# Reshaping a minibinder against carbon monoxide dehydrogenase subunit G

The surface this binder covers is a largely hydrophobic groove between a β-sheet and the helices beside it, on bacterial carbon monoxide dehydrogenase subunit G. The binder has 79 residues and three helices: helix 1 lies along the groove, while helices 2 and 3 rest mainly against a flanking target helix.

Target sequence: MELSGEHTFAAPREQVWQFMLDPEVLRGCLPGCERLDLVGEDEYTATMKIGVAMIRGTFQGRVKITDKQEPESYRMRVEGKGSQGEVSGEGSLTLDEVDGQTVVRYTGEAAVRGTLARVGARVMQPAAKMIVGQFFDCLERKATAPETAATS

Starting binder: QNNGSSLRRFHFGLFFLILQIFYVWEELERQFEEEVEDPDELSDDEIERRLRRILRRVLRRDFGWNDDDLARLFAEIDQ

Predicted complex (target, then binder):
């Protein structure tokens, strides 16, 4: 399963890069992010709690960061542990500045297995794109808030 | 507090996004296997119809998507 897309921020590249590192912004746009533990060289684990009114699920994952080129790009390999076994994928993100705005381009690949790989990927790909889009929309609202812009 | 250089200030947002996507995928598989005894007897269209129903349930219940979000999603899938 492959995914790609882009999002344009009304802010300079360095500002977008730093904003995406801000833990308060991430927590506000990705509720359920709880812990990030260093477990090896450039490797981290996390537990995510999923649910709106109450926790309905948890998900554990591991990431290895590769090819970081601050503030332009990075890649990562991600593994998740679910009830049906492990899933894995890769992600990458690049930032380009155009006319004082930042274009974020992302790609992702997931190794999907099981009975549902063909048909499931067809419905899941648009859903994944919307999940990513909602996150970037949240980031943009926080990045363009007057208080953030006024702190120069 | 993790402002030290040893933490390698990466954009962990993408990591957590990927985990959310993995969670949804795992729920699709799990609920489909609970609901369907013999998937080999189903056409691709029937499999998709069931997966759409499960996907709607997961996004609504676990991610709080409203009816507008779901309508947009399924319009995209139909294209």
């Amino acid at each position: 399963m492959e995914l790609s897309g882009e999002h344009t921020f009304a802010a300079p590249r360095e500002q977008v890069w730093q904003f995406m590192l801000d833990p308060e912004v991430l927590r506000g746009c990705l509720p359920g992010c709880e812990r990030l533990d260093l477990v090896g060289e450039d490797e981290y684990t996390a537990t995510m709690k999923i649910g709106v009114a109450m926790i309905r699920g948890t998900f554990q994952g591991r990431v290895k960061i590769t090819d970081k080129q601050e503030p332009e790009s990075y890649r990562m390999r991600v593994e998740g542990k679910g009830s049906q076994g492990e899933v894995s994928g890769e992600g990458s993100l690049t930032l380009d500045e155009v006319d004082g705005q930042t274009v974020v381009r992302y790609t992702g690949e997931a190794a999907v297995r099981g009975t549902l790989a063909r048909v499931g990927a067809r419905v899941m790909q648009p859903a994944a794109k919307m999940i990513v889009g909602q996150f970037f929309d949240c980031l943009e609202r926080k990045a363009t808030a007057p208080e953030t812009a006024a702190t120069s | 507090q993790n402002n030290g250089s040893s933490l390698r200030r990466f954009h962990f947002g993408l990591f957590f996004l990927i985990l959310q996507i993995f969670y949804v995928w795992e729920e699709l598989e799990r609920q489909f296997e609970e609901e369907v005894e013999d998937p080999d007897e189903l056409s691709d269209d029937e499999i998709e119809r069931r997966l759409r129903r499960i996907l709607r349930r997961v996004l609504r219940r676990d991610f709080g998507w409203n009816d507008d979000d779901l309508a947009r999603l399924f319009a995209e899938i139909d294209q």

All structures and binding effects here are computed, so however plausible, they are predictions and not measurements. Each design is built from and compared with the parent sequence, the best so far. Swaps are always in the binder, and target residues are marked as such.

## 1. What do R9Q and E33Y do at opposite ends of helix 1?

The pair is predicted to be neutral, and the parent sequence stays. R9 lies against target L21 and hydrogen-bonds to its backbone, whereas glutamine only grazes it. Y33 trades a hydrogen bond with target Q84 for contact with target L116. Either these polar links matter little or the changes offset each other.

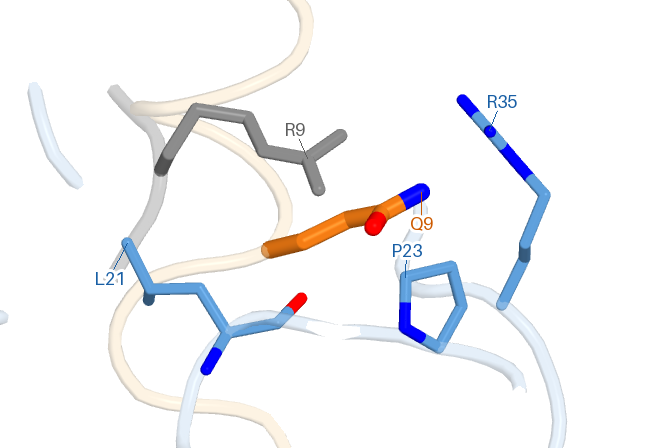
R9Q near target L21, P23 and R35, with the old binder laid onto the new pose; the old side chain is gray, the new one orange and the target blue. Only one of the repeated predictions is pictured each time, with dashes for its possible hydrogen bonds; only those that persist from model to model count as bonds in the text.

## 2. How do E26P and R30Q affect helix 1?

The modelled interface deteriorates sharply. E26 meets target F59 and G82 and hydrogen-bonds to the backbone of target Q84. Proline keeps almost none of this, and the binder shifts. Since R30 has little contact to lose, the likelier cause is proline, which lacks the backbone NH that a helix needs.

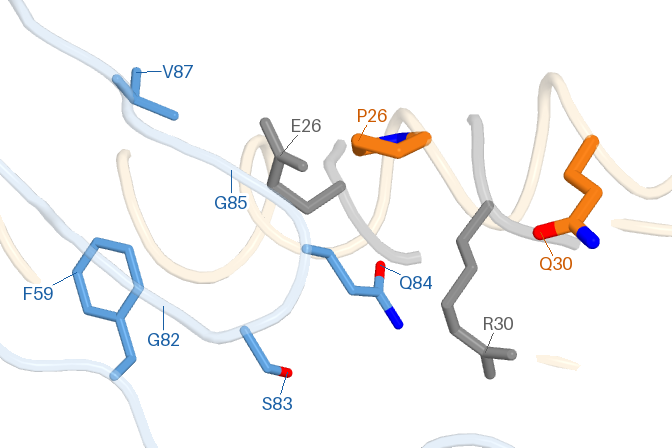
E26P and R30Q beside target F59, G82, S83 and Q84.

## 3. What follows from I18A and E29R in helix 1?

A predicted gain makes this design the parent sequence. A18 keeps isoleucine's contact with target V78 but gives up target M76. Like the glutamate before it, R29 touches target L116, and it adds a hydrogen bond to target Q84. That bond may help, as may reduced crowding against the sheet, but neither swap is tested alone.

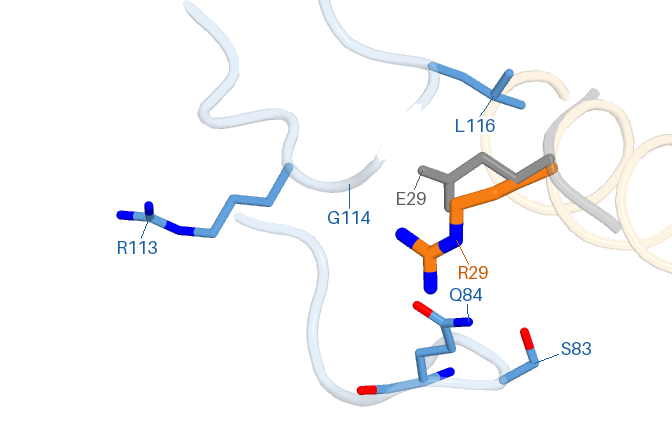
E29R with target S83, Q84 and L116.

## 4. How does the binder fare with F12Y, Y23H and D44V?

The calculation disfavors this combination. In helix 1, Y12 retains target L36 but loses L26, and H23 exchanges target F59 for I55. In helix 2, valine removes the salt bridge from D44 to target R118. Both poorer hydrophobic packing and the missing charge pair could contribute.

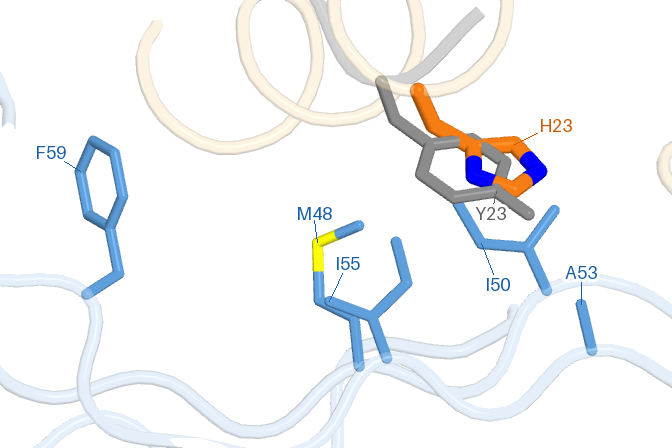
Y23H among target I50, I55 and F59.

## 5. What happens with S6F, H11Y and L14M?

Together they are predicted to be deleterious. Position 6, in the opening loop, has no lasting target contact either way. In helix 1, Y11 loses histidine's contacts with target W17, M20, L93 and L95, along with a backbone hydrogen bond to target Y74. M14 reaches target F135 and F136, so the larger ring at 11 seems the more likely problem.

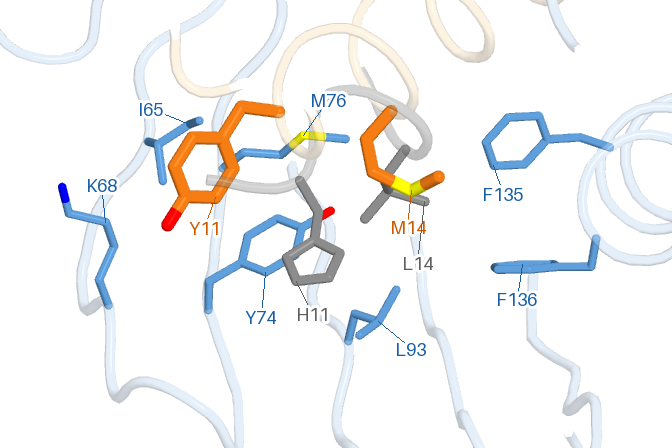
H11Y and L14M near target I65, Y74, F135 and F136.

## 6. What is the effect of F10Y and I77E?

The result is a predicted loss. F10, in helix 1, sits among target L36, Y44, V63 and I65, while tyrosine lies instead by target L21, K68 and E70. In helix 3, E77 keeps target P126 but loses V123. Both swaps add polarity where the partners are hydrophobic, which may explain the cost.

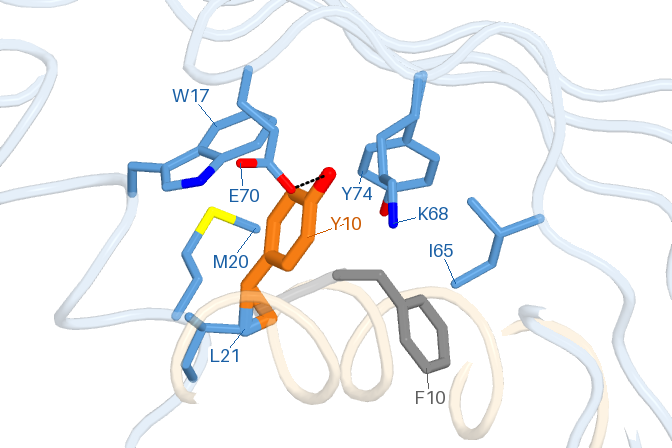
F10Y with target L21, I65, K68 and E70.

## 7. Where do R9D, A18I and E33P take helix 1?

The modelled interface deteriorates. D9 loses arginine's packing against target W17 and L21, and P33 makes no stable contact. Restoring I18 recovers target M76, yet the unchanged R29 lets go of target Q84 and L116. Proline may disturb that end of the helix, though the effects cannot be separated.

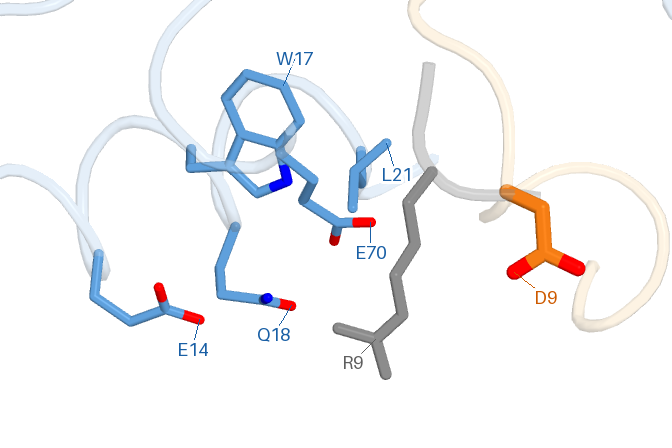
R9D near target W17, Q18 and L21.

## 8. What comes of F15Y and I47V?

This design is disfavored by the calculation. F15, in helix 1, nestles against the sheet, and tyrosine keeps target L36, V63 and V78 but loses A46, G61 and R62. In helix 2, V47 still touches target V119. The added hydroxyl may fit poorly in this hydrophobic site.

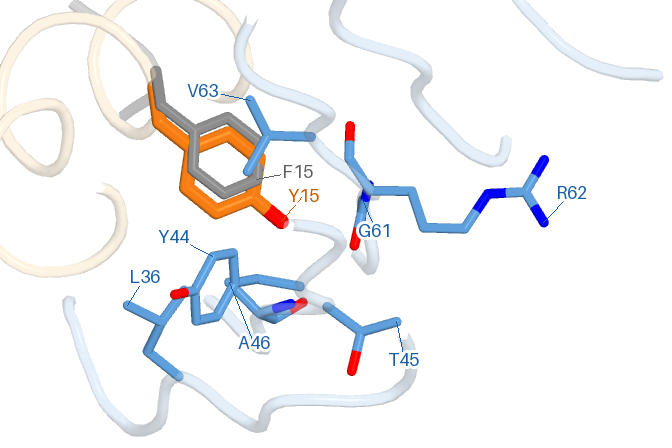
F15Y against target L36, A46, G61, R62 and V63.

## 9. How do I47F, D69Q and L73I change helices 2 and 3?

They bring a predicted loss. F47 extends from target V119 to T115 and L116, and Q69 gains a hydrogen bond to target Q134. However, I73 loses leucine's contact with target P126, and D44 leaves target V119. The new contacts may not make up for a disturbed fit along the flanking helix.

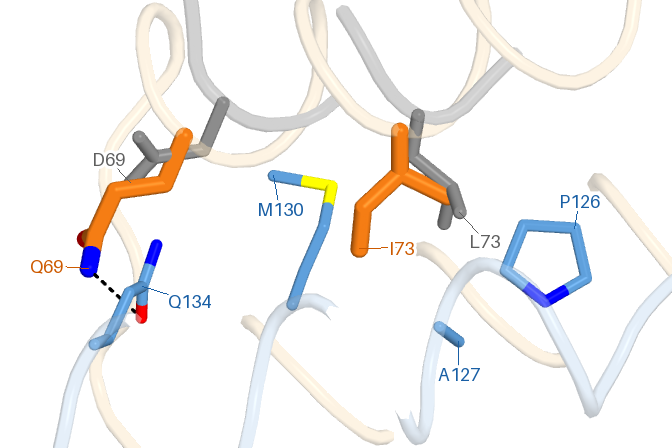
L73I and D69Q beside target P126, A127, M130 and Q134.

## 10. What do R9Y and F12H do early in helix 1?

The pair is predicted to be deleterious. Y9 keeps target L21 but not W17. H12 keeps target L36 and picks up Y44 but, like tyrosine earlier, loses L26. A more polar ring may suit this leucine-lined patch less well than phenylalanine.

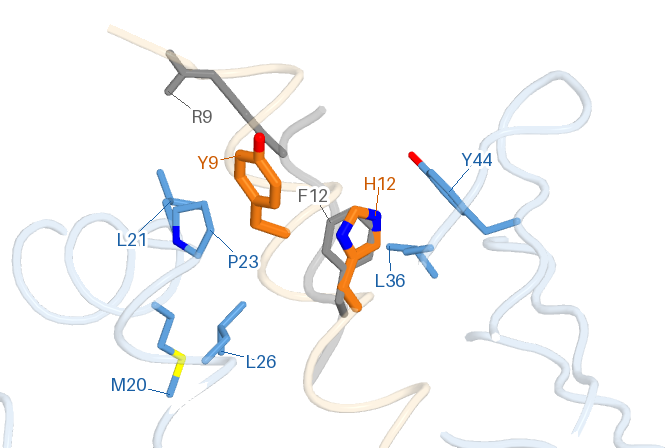
R9Y and F12H near target L21, L26, L36 and Y44, with the old binder laid onto the new pose.

## 11. How does helix 1 respond to R9K and F22L?

The calculation finds little difference, so the parent sequence is retained. K9 keeps the positive charge and the contact with target L21. L22 gives up target F59 and E79 but still covers V78, V87 and S88, suggesting that a smaller hydrophobic side chain can serve here.

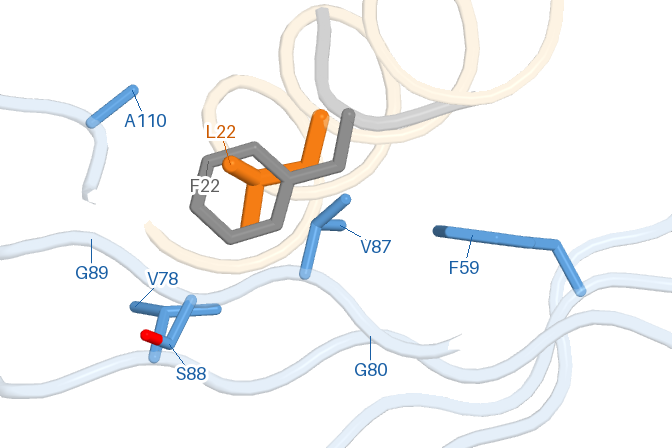
F22L with target F59, V78, V87 and S88.

## 12. What does F15Y do when paired with I77L?

The modelled interface deteriorates. Here Y15 keeps the sheet contacts of F15 and adds hydrogen bonds to the backbone of target G61 and R62. In helix 3, L77 preserves contact with target V123 and P126. These contacts do not explain the loss, although both designs containing Y15 fall behind, perhaps because burying a hydroxyl costs more than its bonds repay.

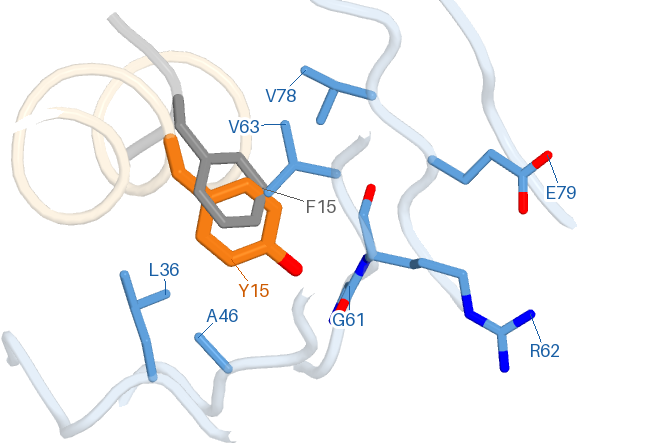
F15Y beside target A46, G61, R62 and V63.

## 13. What is the outcome of L7I and F12D?

A loss is predicted. In the opening loop, I7 lacks the backbone hydrogen bond that L7 makes with target Y44. D12, in helix 1, retains target L36 but loses L26, as the other replacements for F12 do. A carboxylate is probably a poor match for these leucines.

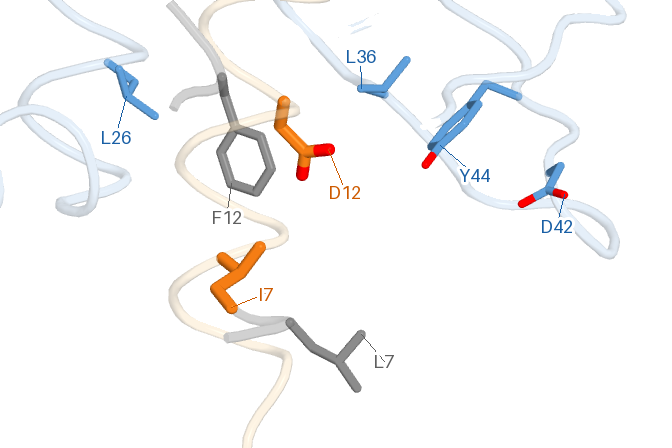
L7I and F12D near target L26, L36 and Y44.

## 14. How do R29H, I47Q and L51N play out?

The calculation strongly disfavors them. H29, in helix 1, trades the hydrogen bond to target Q84 for one to the backbone of target T115. In helix 2, I47 and L51 both lean on target V119, but Q47 loses contact and N51 merely brushes the surface. Replacing this hydrophobic pair with amides plausibly accounts for much of the damage.

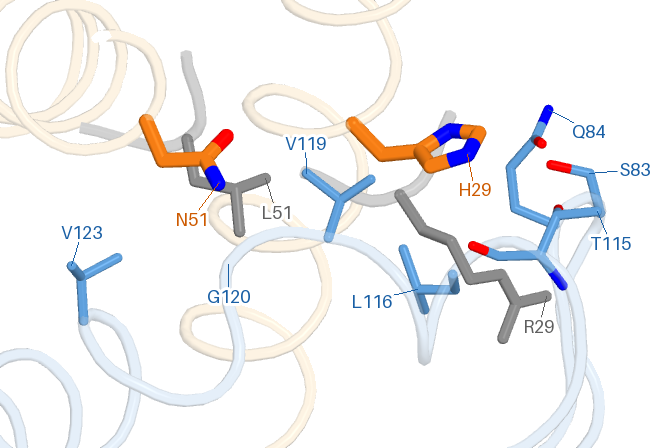
R29H and L51N with target Q84, T115, L116 and V119.

## 15. What do R9Y, A18V and F22R mean for helix 1?

The predicted loss is large. The binder shifts, Y9 settles by target P23, L26, L36 and Y44, and V18 loses alanine's contact with target V78. R22 hydrogen-bonds to the backbone of target E86 but keeps only target V87 from phenylalanine's packing. Since leucine appears tolerated at 22, charge in this hydrophobic site is a likely contributor.

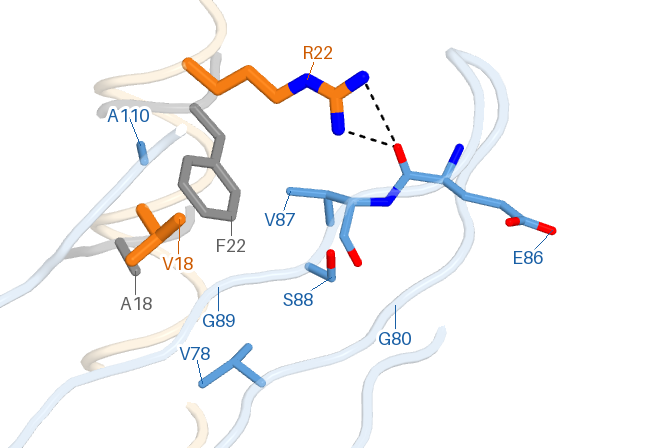
F22R and A18V against target V78, E86, V87 and S88.

## 16. What happens to helix 1 with R9S, L14M and E33R?

The modelled interface improves, and this design becomes the parent sequence. Where R9 rests on target W17 and L21, S9 tucks against target F19, M20 and L26, hydrogen-bonding to the backbone of target F19 and L21. M14 keeps target L93 and exchanges M76 and S92 for F136, while R33, like E33, scarcely meets the target.

Nearby, F10 now reaches target F9. The small serine may let this end of the helix seat more closely. M14 also appears in the disfavored design 5, so it is no guarantee of a gain.

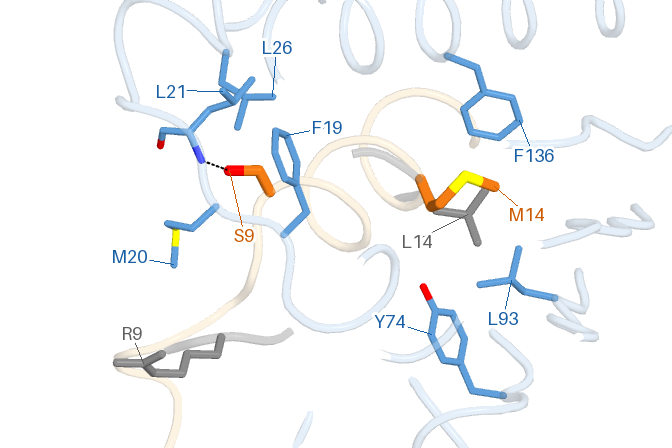
R9S and L14M with target F19, L21, L93 and F136, with the old binder laid onto the new pose.

## 17. How do R72W and L73F affect helix 3?

They are predicted to be strongly deleterious. W72 packs against target M130, which arginine only skims, and F73 keeps leucine's partners, target P126, A127 and M130. These local contacts do not explain the loss. Far away, L7 and R8 lose target Y44 and Q18, respectively, so the added bulk may alter how the whole binder sits.

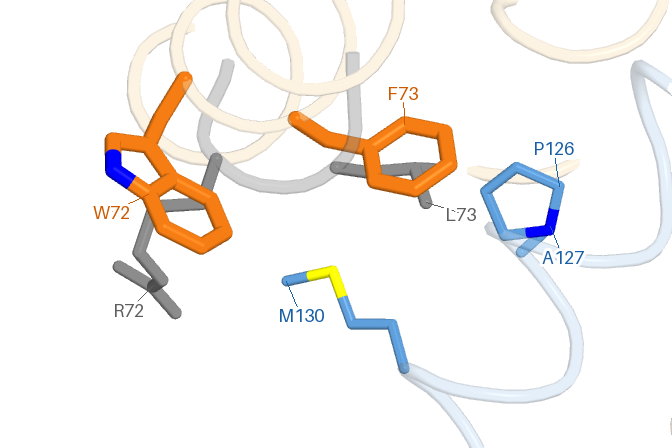
L73F and R72W beside target P126, A127 and M130.

## What does this target want from a binder?

The best overall is design 16, which carries R9S, L14M, I18A, E29R and E33R. It is favored over the starting binder, and its interface is modelled with confidence.

Final binder: QNNGSSLRSFHFGMFFLALQIFYVWEELRRQFREEVEDPDELSDDEIERRLRRILRRVLRRDFGWNDDDLARLFAEIDQ

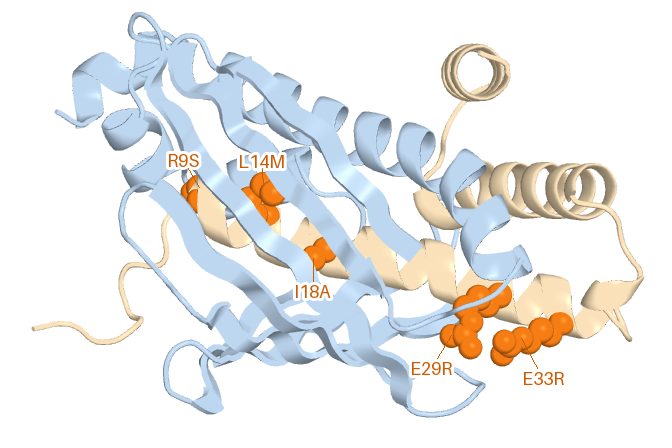
The final complex, with the target pale blue, the binder pale orange and side chains that differ from the start as orange spheres.

The predictions favor a hydrophobic helix 1 filling the groove. F10 reaches target L93, L95 and F136, F12 covers target L26 and L36, and F15 meets target V63 and M76. Phenylalanine is preferred to the more polar residues tried at all three, while 22 appears to accept phenylalanine or leucine. F16, L17, L19, I21 and W25 add packing but are untested.

The best design has small residues at 9 and 18 and keeps H11, which hydrogen-bonds to target W17 and Y74. R29 no longer shows a steady contact, so its earlier hydrogen bond seems dispensable.

Along the flanking helix, the predictions favor aliphatic I47, L51, L73 and I77 over target V119, V123 and P126, with acidic D44 and E48 facing target R118 and R122.

Because swaps come in groups, individual preferences remain inferences. The calculations argue against proline in helix 1, polar or charged groups at hydrophobic sites, and bulky aromatics at 72 and 73, even when a swap brings a new contact or hydrogen bond.